The target is a ParB/Sulfiredoxin domain-containing protein, possibly a single domain of it. The site is a largely helical surface with adjoining loops, where exposed tryptophans lie among acidic and basic side chains.

Target sequence: MGKTYSVDALLDLTRNTPVVDFDLKRVTWMIDDDYDVKRMRAADISVPIIVTQLPTGEWVTLDGYHRVIKAAWQEKRKTIPAKIVTPQMLKTL

The binder is an antibody Fv, with heavy-chain (HC) and light-chain (LC) variable domains numbered sequentially along each chain. None of these binders has been made or tested; all structures and binding effects are predictions. Each variant is built on the parent sequence, the best design so far, and compared with it.

Starting binder: VH: QVQLVQSGAELKKPGSSVKVSCKASGYTFTNYEINWVKQAPGQGLEWIGRIIAGPDITHYNQDFKDKATLTVDKSTNTAYMELSSLRSEDTAVYYCARLRRSILPDWGQGTLVTVSS VL: DIQMTQSPSTLSASVGDRVTITCKASENAYGFLSWYQQKPGKAPKLLIYGTSRLHTGVPSRFSGSGSGTDFTLTISSLQPDDFATYYCGQNDLWIFTFGQGTKVEVK

A model of the two together, with the target as the first chain:
């Protein structure tokens, strides 16, 4: 069965990971018809998103999809606080 | 199949306003952005702005923020662009287009707006 | 705001020619550049997205390449149907930007 990462596991994995200002343009490319307007409006964009870079160079959002959408569309931000995880770190889950 | 059907051509006098419609079908209207594009005679494409139909959020090209007003009617799956204080340089074909995954794959047929005395 | 600069503005070519059009972005596009074709009196249509991916129904003689700020559209062997104006485009967060266009016309 295809595996997604639980938010709790990601939060635990990243509790000591530094927060960086992350360029939203790297992750807004996947915005599509799978967002929820109510969740987007309720999102707290001060909470760091969790991202990883694929071996092919693309950035993906592991946690914080609705925070990305709110930051870009509603708040017109260029950056968002983020924690970067490596594929190696993800293998421990 | 996605379709965007625009209202017909308009002939307007300077100083008046015009409201162009864009009726969407073939997809969930509230899940996507509608973008508006100007093309003056013999000129290139100029992005005017967008409205994100679900949250009703608008973004404008700064050159158009005092000229264009974007709205939606969710009950009819229709986007609107109103142009105010029309002048001769507003003469153009105006397109609506749906944005999906950062690209514009679906376009309306265009609406010619002509401003003359 | 990101600016998109195409070159050339006009290109004269014959059927069978290899045609190359370039697009430069004022900021990193992260590979999210698209190409559109427009014929007189018609709406633009999408040709290429994600820098190099052909949209459904687009002939394989069209190709796209580039990275960072520099991007290229190539028509490997120009056909009569390919005389048109070509635009690059980029969605940059809350704005969309087109290049100024490249008209490909009969030599």
């Amino acid at each position: 069965m295809g595996k997604t990462y639980s938010v709790d596991a990601l939060l635990d994995l990243t509790r000591n990971t530094p927060v960086v200002d992350f360029d939203l343009k790297r992750v807004t490319w996947m915005i599509d018809d799978d967002y929820d307007v109510k969740r987007m409006r309720a999102a707290d964009i001060s909470v760091p998103i969790i991202v990883t870079q694929l071996p092919t160079g693309e950035w993906v959002t592991l946690d914080g999809y609705h925070r990305v959408i709110k930051a870009a569309w509603q708040e017109k931000r260029k950056t968002i606080p983020a924690k970067i995880v490596t594929p190696q770190m993800l293998k421990t889950l | 199949q996605v379709q965007l059907v625009q209202s017909g051509a308009e002939l307007k006098k300077p100083g008046s306003s015009v409201k162009v419609s864009c009726k969407a079908s073939g997809y969930t209207f509230t899940n996507y952005e509608i973008n508006w594009v100007k093309q003056a005679p013999g000129q290139g494409l100029e992005w005017i702005g967008r409205i994100i139909a679900g949250p009703d959020i608008t973004h404008y090209n700064q050159d158009f923020k005092d000229k264009a007003t974007l709205t939606v009617d969710k009950s009819t799956n229709t986007a609107y662009m109103e142009l105010s204080s029309l002048r001769s340089e507003d003469t153009a074909v105006y397109y609506c287009a749906r944005l999906r995954r950062s690209i514009l794959p679906d376009w309306g047929q265009g609406t010619l707006v002509t401003v003359s005395s | 705001d990101i600016q998109m600069t195409q070159s050339p503005s006009t290109l004269s070519a014959s059927v069978g020619d290899r045609v190359t059009i370039t697009c430069k972005a004022s900021e990193n596009a992260y590979g999210f550049l698209s190409w559109y074709q427009q014929k007189p009196g018609k709406a633009p249509k999408l040709l290429i997205y994600g820098t190099s991916r052909l949209h459904t129904g687009v002939p394989s003689r069209f190709s796209g390449s580039g990275s960072g700020t520099d991007f290229t559209l190539t028509i490997s062997s120009l056909q009569p149907d390919d005389f048109a104006t070509y635009y690059c485009g980029q969605n940059d967060l809350w704005i969309f930007t087109f290049g100024q266009g490249t008209k490909v016309e009969v030599k």

Q: HC I57 rests on target W73 and Q74, while LC Y30 hydrogen-bonds to target D23 and lies against D23, K25 and R26. Is HC I57L/LC Y30G harmful or helpful to the complex?

A: Harmful, by prediction, so the parent sequence stays. HC L57 keeps both neighbors, but LC G30 has no steady contact. LC N28 loses its backbone hydrogen bond to target K25, though HC S102 gains one to the backbone of target T28. Removing the tyrosine is the likelier cost.

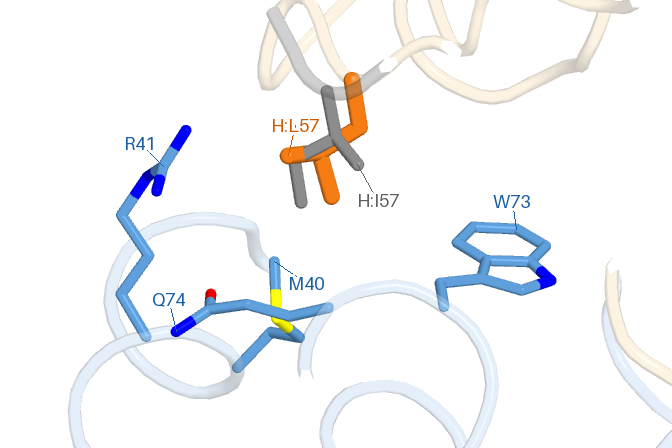
HC I57L near target M40, R41, W73 and Q74, with the old side chain gray, the new one orange and target residues blue. Only one of the repeated predictions is pictured each time, with dashes for its possible hydrogen bonds; the description keeps to bonds found in a majority of the models.

Q: HC Y32 hydrogen-bonds to target D33, HC P55 sits against target V37 and M40, HC R100 forms a salt bridge with target D32, and LC E27 grazes target K25 and K78. Would you expect HC Y32H/P55D/R100N/LC E27D to help engagement?

A: No, it should hinder engagement severely, and it is discarded. The model cannot place this variant reliably. Losing a salt bridge and putting a charge against a nonpolar patch are both plausible causes.

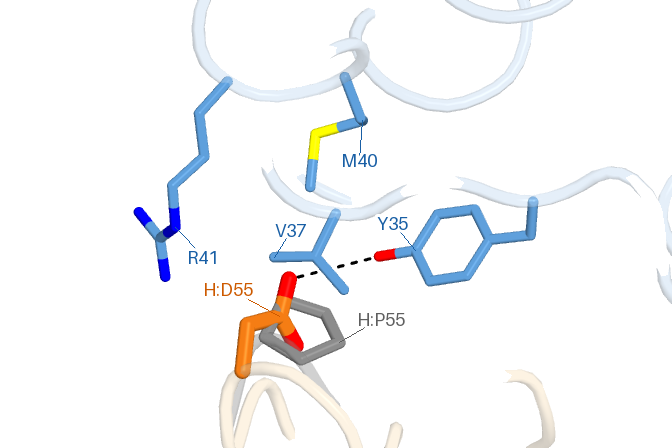
HC P55D beside target Y35, V37, M40 and R41.

Q: LC Y30 covers target D23, K25 and R26, and LC W94 lies along target K76, R77 and K78. Briefly: LC Y30E/W94Y and binding?

A: It greatly impairs predicted binding and is not kept. LC E30 retains only a backbone hydrogen bond with target R26. LC Y94 hydrogen-bonds to the backbone of target K76 and R77 but packs against K76 alone. Large rings can cover the long carbon stems of lysine and arginine, and the new polar contacts apparently do not replace that coverage.

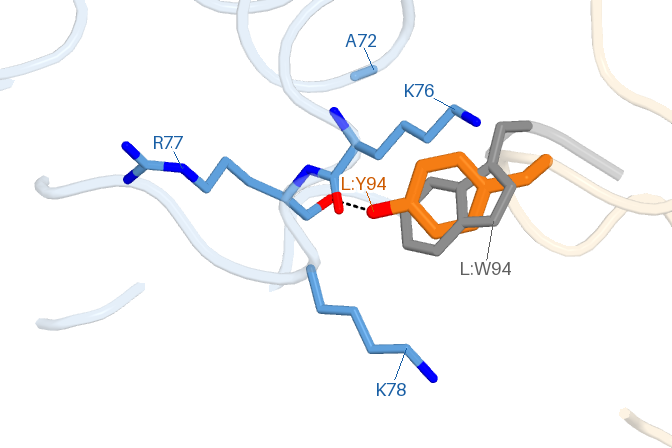
LC W94Y with target A72, K76, R77 and K78.

Q: HC N31 touches target D33, HC R100 pairs with target D32, HC S102 brushes target T28 and W29, and LC F32 leans on W29. Does HC N31D/R100G/S102G/LC F32M raise, lower or preserve binding?

A: It lowers predicted binding sharply, leaving the parent sequence in place. No trustworthy pose emerges. Adding an acid and removing an arginine beside two target aspartates may be unfavorable, although no single mutation can be blamed.

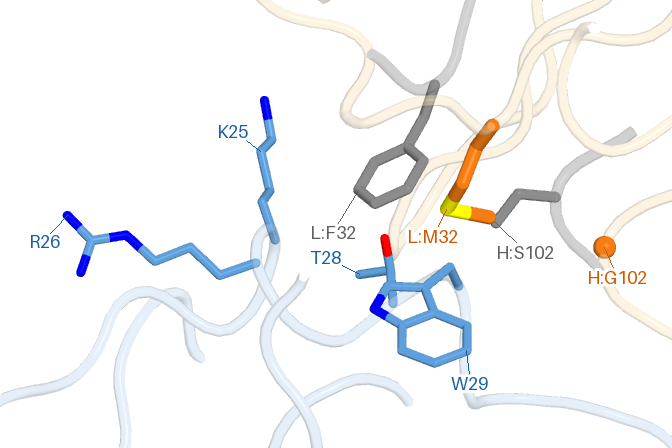
LC F32M and HC S102G near target K25, R26, T28 and W29.

Q: LC E27 only skims target K25 and K78, whereas LC W94 packs along target K76 to K78. Judge LC E27I/W94G: does binding drop?

A: Yes, it is predicted to drop steeply, and the variant is set aside. Its position on the target is uncertain. Glycine removes the whole tryptophan side chain, which seems a larger loss than changing a peripheral glutamate.

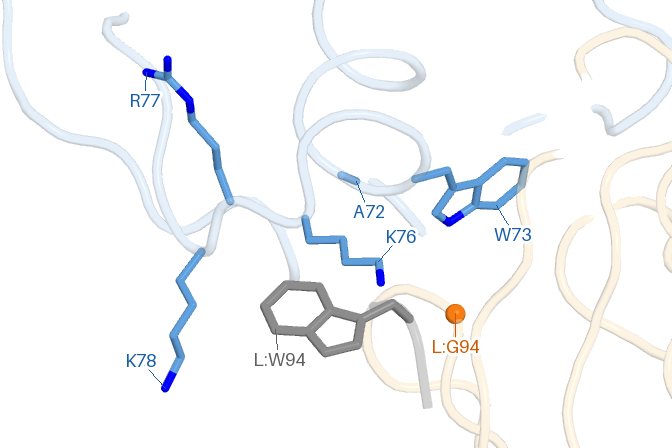
LC W94G alongside target A72, W73, K76, R77 and K78.

Q: HC Y32 touches and hydrogen-bonds to target D33, and HC I52 rests on target W73. Could you check whether HC Y32N/I52F gives the target a stronger partner than the parent sequence?

A: No, a roughly equivalent one in the model, so the parent sequence stands. HC N32 hardly reaches target D33 and Y35, while HC F52 still packs on W73. The tyrosine's bond may be dispensable, or the phenylalanine may offset its loss.

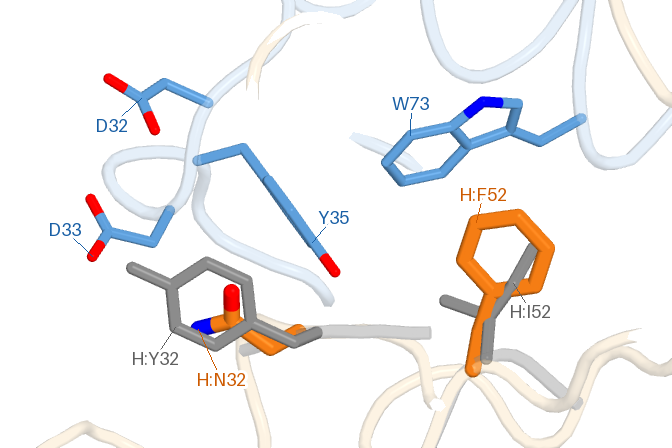
HC I52F and HC Y32N with target D32, D33, Y35 and W73.

Q: HC Y32 bonds to target D33, HC G54 grazes target V37, LC N28 makes a backbone hydrogen bond with target K25, and LC Y30 bonds to target D23. Is HC Y32F/G54L/LC N28F/Y30W harmful or helpful?

A: Very harmful, by prediction, and it goes no further. There is no dependable pose to inspect. Two hydroxyls disappear and three positions gain bulk, so lost hydrogen bonds or crowding could be responsible.

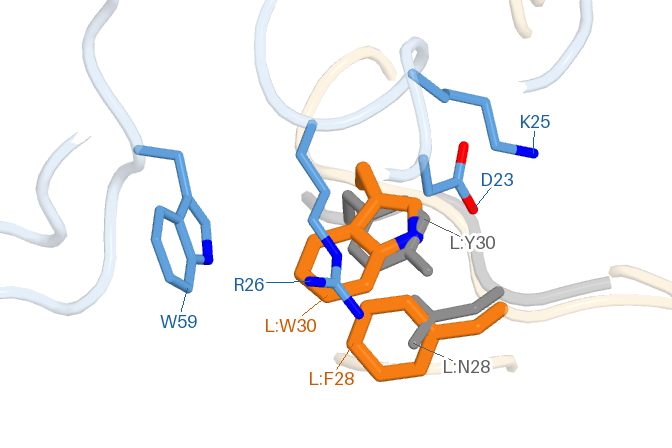
LC Y30W and LC N28F, overlaid on the parent sequence's pose, near target D23, K25, R26 and W59.

Q: HC D56 lightly touches target R41, and LC Y30 spans target D23, K25 and R26. Would you expect HC D56G/LC Y30H to help engagement?

A: No, it should hinder engagement badly, and neither mutation is retained. The model finds no convincing placement. Histidine may be too short to do the tyrosine's job, though glycine could also loosen the HC loop.

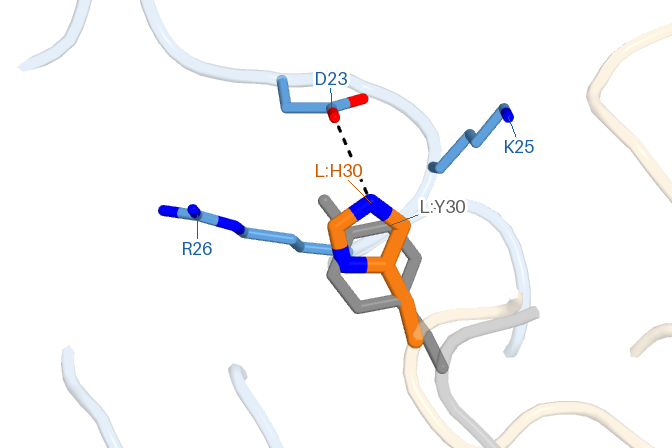
LC Y30H next to target D23, K25 and R26.

Q: HC H59 packs against target W73 and hydrogen-bonds to its backbone, while HC R101 forms a salt bridge with target D32. Briefly: HC H59K/R101K and binding?

A: Predicted binding is heavily impaired, so the parent sequence remains. The pose is unreliable. Lysine lacks both histidine's ring and arginine's flat, multi-donor head, so shape may matter here as well as charge.

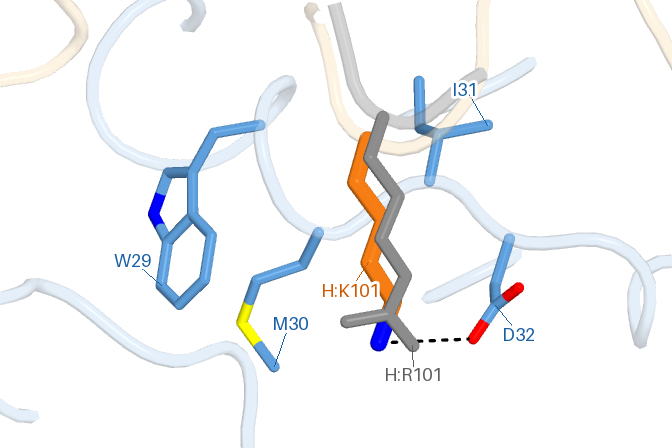
HC R101K by target W29, M30, I31 and D32.

Q: HC Y32 bonds to target D33, HC I52 touches target W73, HC P55 meets target V37 and M40, and HC R101 pairs with target D32. Does HC Y32F/I52K/P55G/R101H raise, lower or preserve binding?

A: It lowers predicted binding greatly and is dropped. HC F32 and H101 still touch their aspartates, but without the hydrogen bond or salt bridge. HC K52 leaves W73 for target D33, Y35 and V37, HC G55 scarcely reaches V37, and HC I57 loses target W73 and Q74. Thinner nonpolar packing and the lost charge pair probably both contribute.

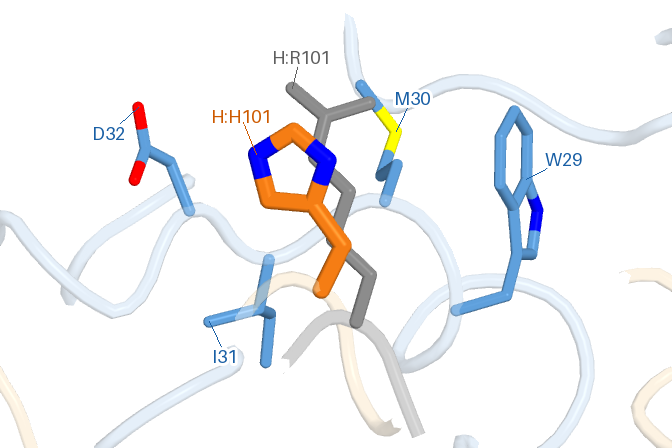
HC R101H by target W29, M30, I31 and D32.

Q: HC E33 hydrogen-bonds to target W73, and LC F32 packs against target W29. Judge HC E33Q/LC F32I: does binding drop?

A: No, predicted binding climbs, and this becomes the parent sequence. HC Q33 packs on W73 in place of the hydrogen bond, and LC I32 still meets W29. A neutral amide may be easier to bury beside tryptophan than an acid, but the contacts do not show which mutation helps.

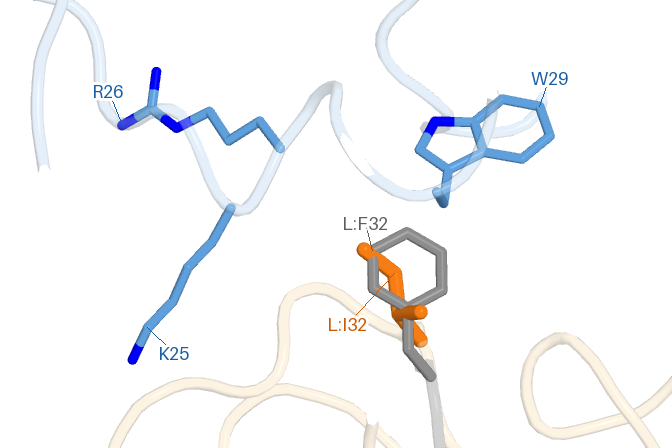
LC F32I near target K25, R26 and W29.

Q: HC Y32 still bonds to target D33, and HC S102 now rests against target W29. Could you check whether HC Y32H/S102G makes a stronger partner?

A: No, the prediction is about equal, and the parent sequence is unchanged. HC H32 preserves both the packing and the hydrogen bond with D33, while HC G102 only grazes W29. Histidine seems an adequate stand-in here, and the serine's contact looks minor.

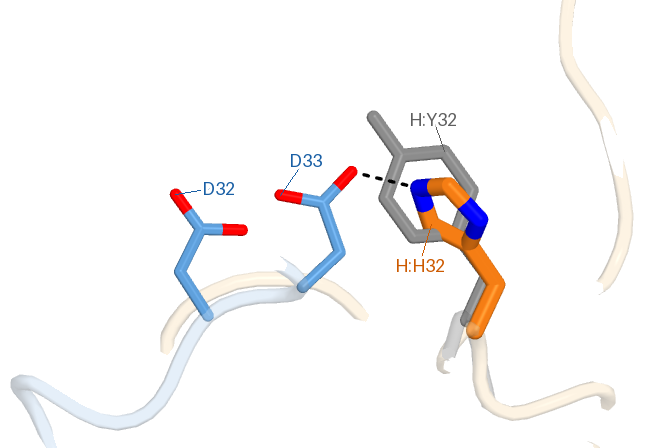
HC Y32H with target D32 and D33.

Q: HC N31 now hydrogen-bonds to the backbone of target D33 and Y35, and HC P55 touches target Y35, V37 and M40. HC R100 pairs with target D32, and LC L93 nestles against target L24, K25 and K78. Is HC N31P/P55V/R100H/LC L93H harmful or helpful?

A: Strongly harmful in the model, so it is not carried forward. HC P31 loses the hydrogen bonds, HC V55 trades Y35 and M40 for target R41, and HC H100 swaps the salt bridge for a hydrogen bond. LC H93 gains bonds to target D23, W73 and K78 but leaves L24. These gains apparently cannot repay the lost packing and charge pairing.

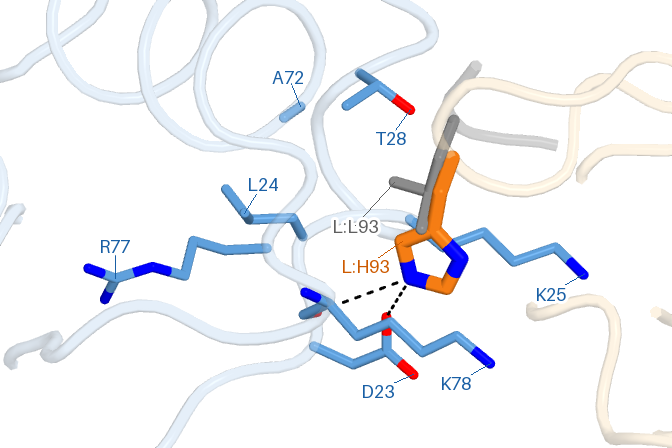
LC L93H among target D23, L24, K25, T28, A72, R77 and K78.

Q: Neither HC L99 nor LC G31 has a steady contact with the target. Would you expect HC L99E/LC G31N to help engagement?

A: Yes, it should help, and it becomes the parent sequence. HC E99 still makes no lasting contact, and LC N31 just brushes target E58. Elsewhere, HC S102 hydrogen-bonds to the backbone of target T28 and LC Q90 to target K25, while LC E27 loses a salt bridge with K25. The benefit may come indirectly from how the loops settle.

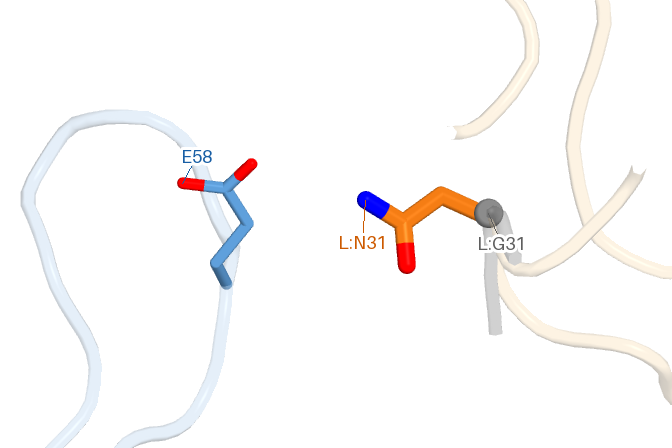
LC G31N near target E58.

Q: HC R98 and I103 have no steady target contact, while LC I32 now packs against target K25 and LC N91 grazes it. Briefly: HC R98N/I103S/LC I32N/N91L and binding?

A: It improves predicted binding, and all four mutations are kept. LC N32 hydrogen-bonds to the backbone of target K25 and W29 and packs on W29; the other three remain marginal or out of contact. HC F29, Q33 and R50 gain contacts with target D33, Y35 and W73 respectively, while a few others fade, including LC W94 with target K78. An amide suits exposed backbone, making LC N32 a plausible contributor, though its effect is not isolated.

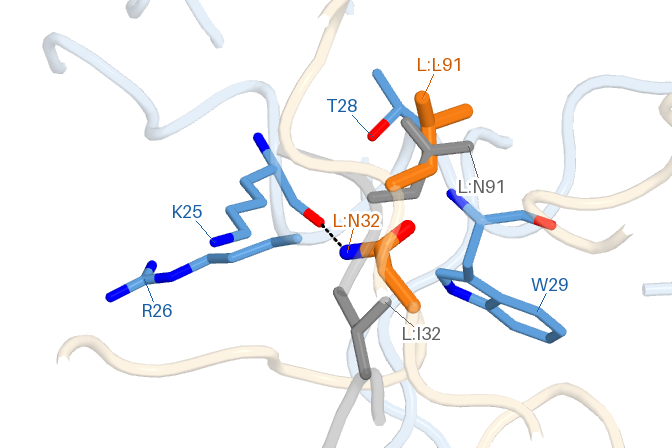
LC I32N and LC N91L with target K25, R26, T28 and W29.

That variant is the best overall, with a confidently modelled interface and far better predicted binding than the start. It carries HC E33Q/R98N/L99E/I103S and LC G31N/F32N/N91L.

Final binder: VH: QVQLVQSGAELKKPGSSVKVSCKASGYTFTNYQINWVKQAPGQGLEWIGRIIAGPDITHYNQDFKDKATLTVDKSTNTAYMELSSLRSEDTAVYYCANERRSSLPDWGQGTLVTVSS VL: DIQMTQSPSTLSASVGDRVTITCKASENAYNNLSWYQQKPGKAPKLLIYGTSRLHTGVPSRFSGSGSGTDFTLTISSLQPDDFATYYCGQLDLWIFTFGQGTKVEVK

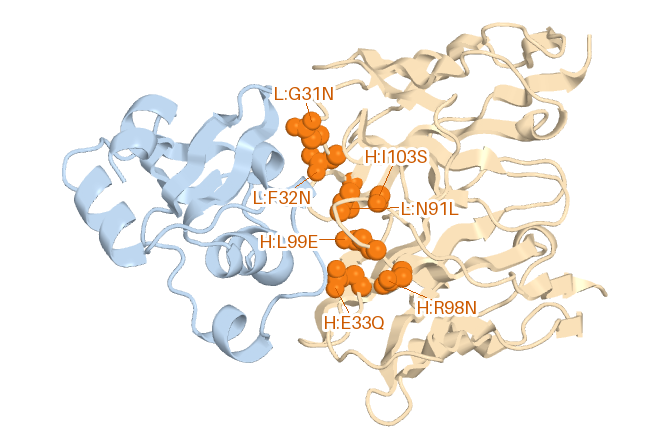
The whole final complex, with the target pale blue, the binder pale orange and side chains that differ from the start as orange spheres.

What does this target want from a binder? The predictions favor arginines at HC 100 and 101 facing target D32 and D33, with HC N31 bonding to the nearby backbone. They favor enclosing target W73 with HC Q33, R50, I52, I57 and H59, and setting HC P55 against the nonpolar target V37 and M40.

Across the site, they favor LC Y30 over target D23, K25 and R26, the acid LC D92 paired with K25, nonpolar LC L93 against target L24, and the broad ring of LC W94 along target K76 and R77. Small amides at LC 31 and 32 suit target W29 and its neighboring backbone, with LC R53 pairing with target E58.

The predictions argue against replacing LC Y30, LC W94, HC P55 or either of the two HC arginines, since every variant that does so fares worse, even with a similar side chain. Those mutations always come with others, so individual blame remains an inference. HC 32 looks more tolerant, and positions with little direct contact are worth varying.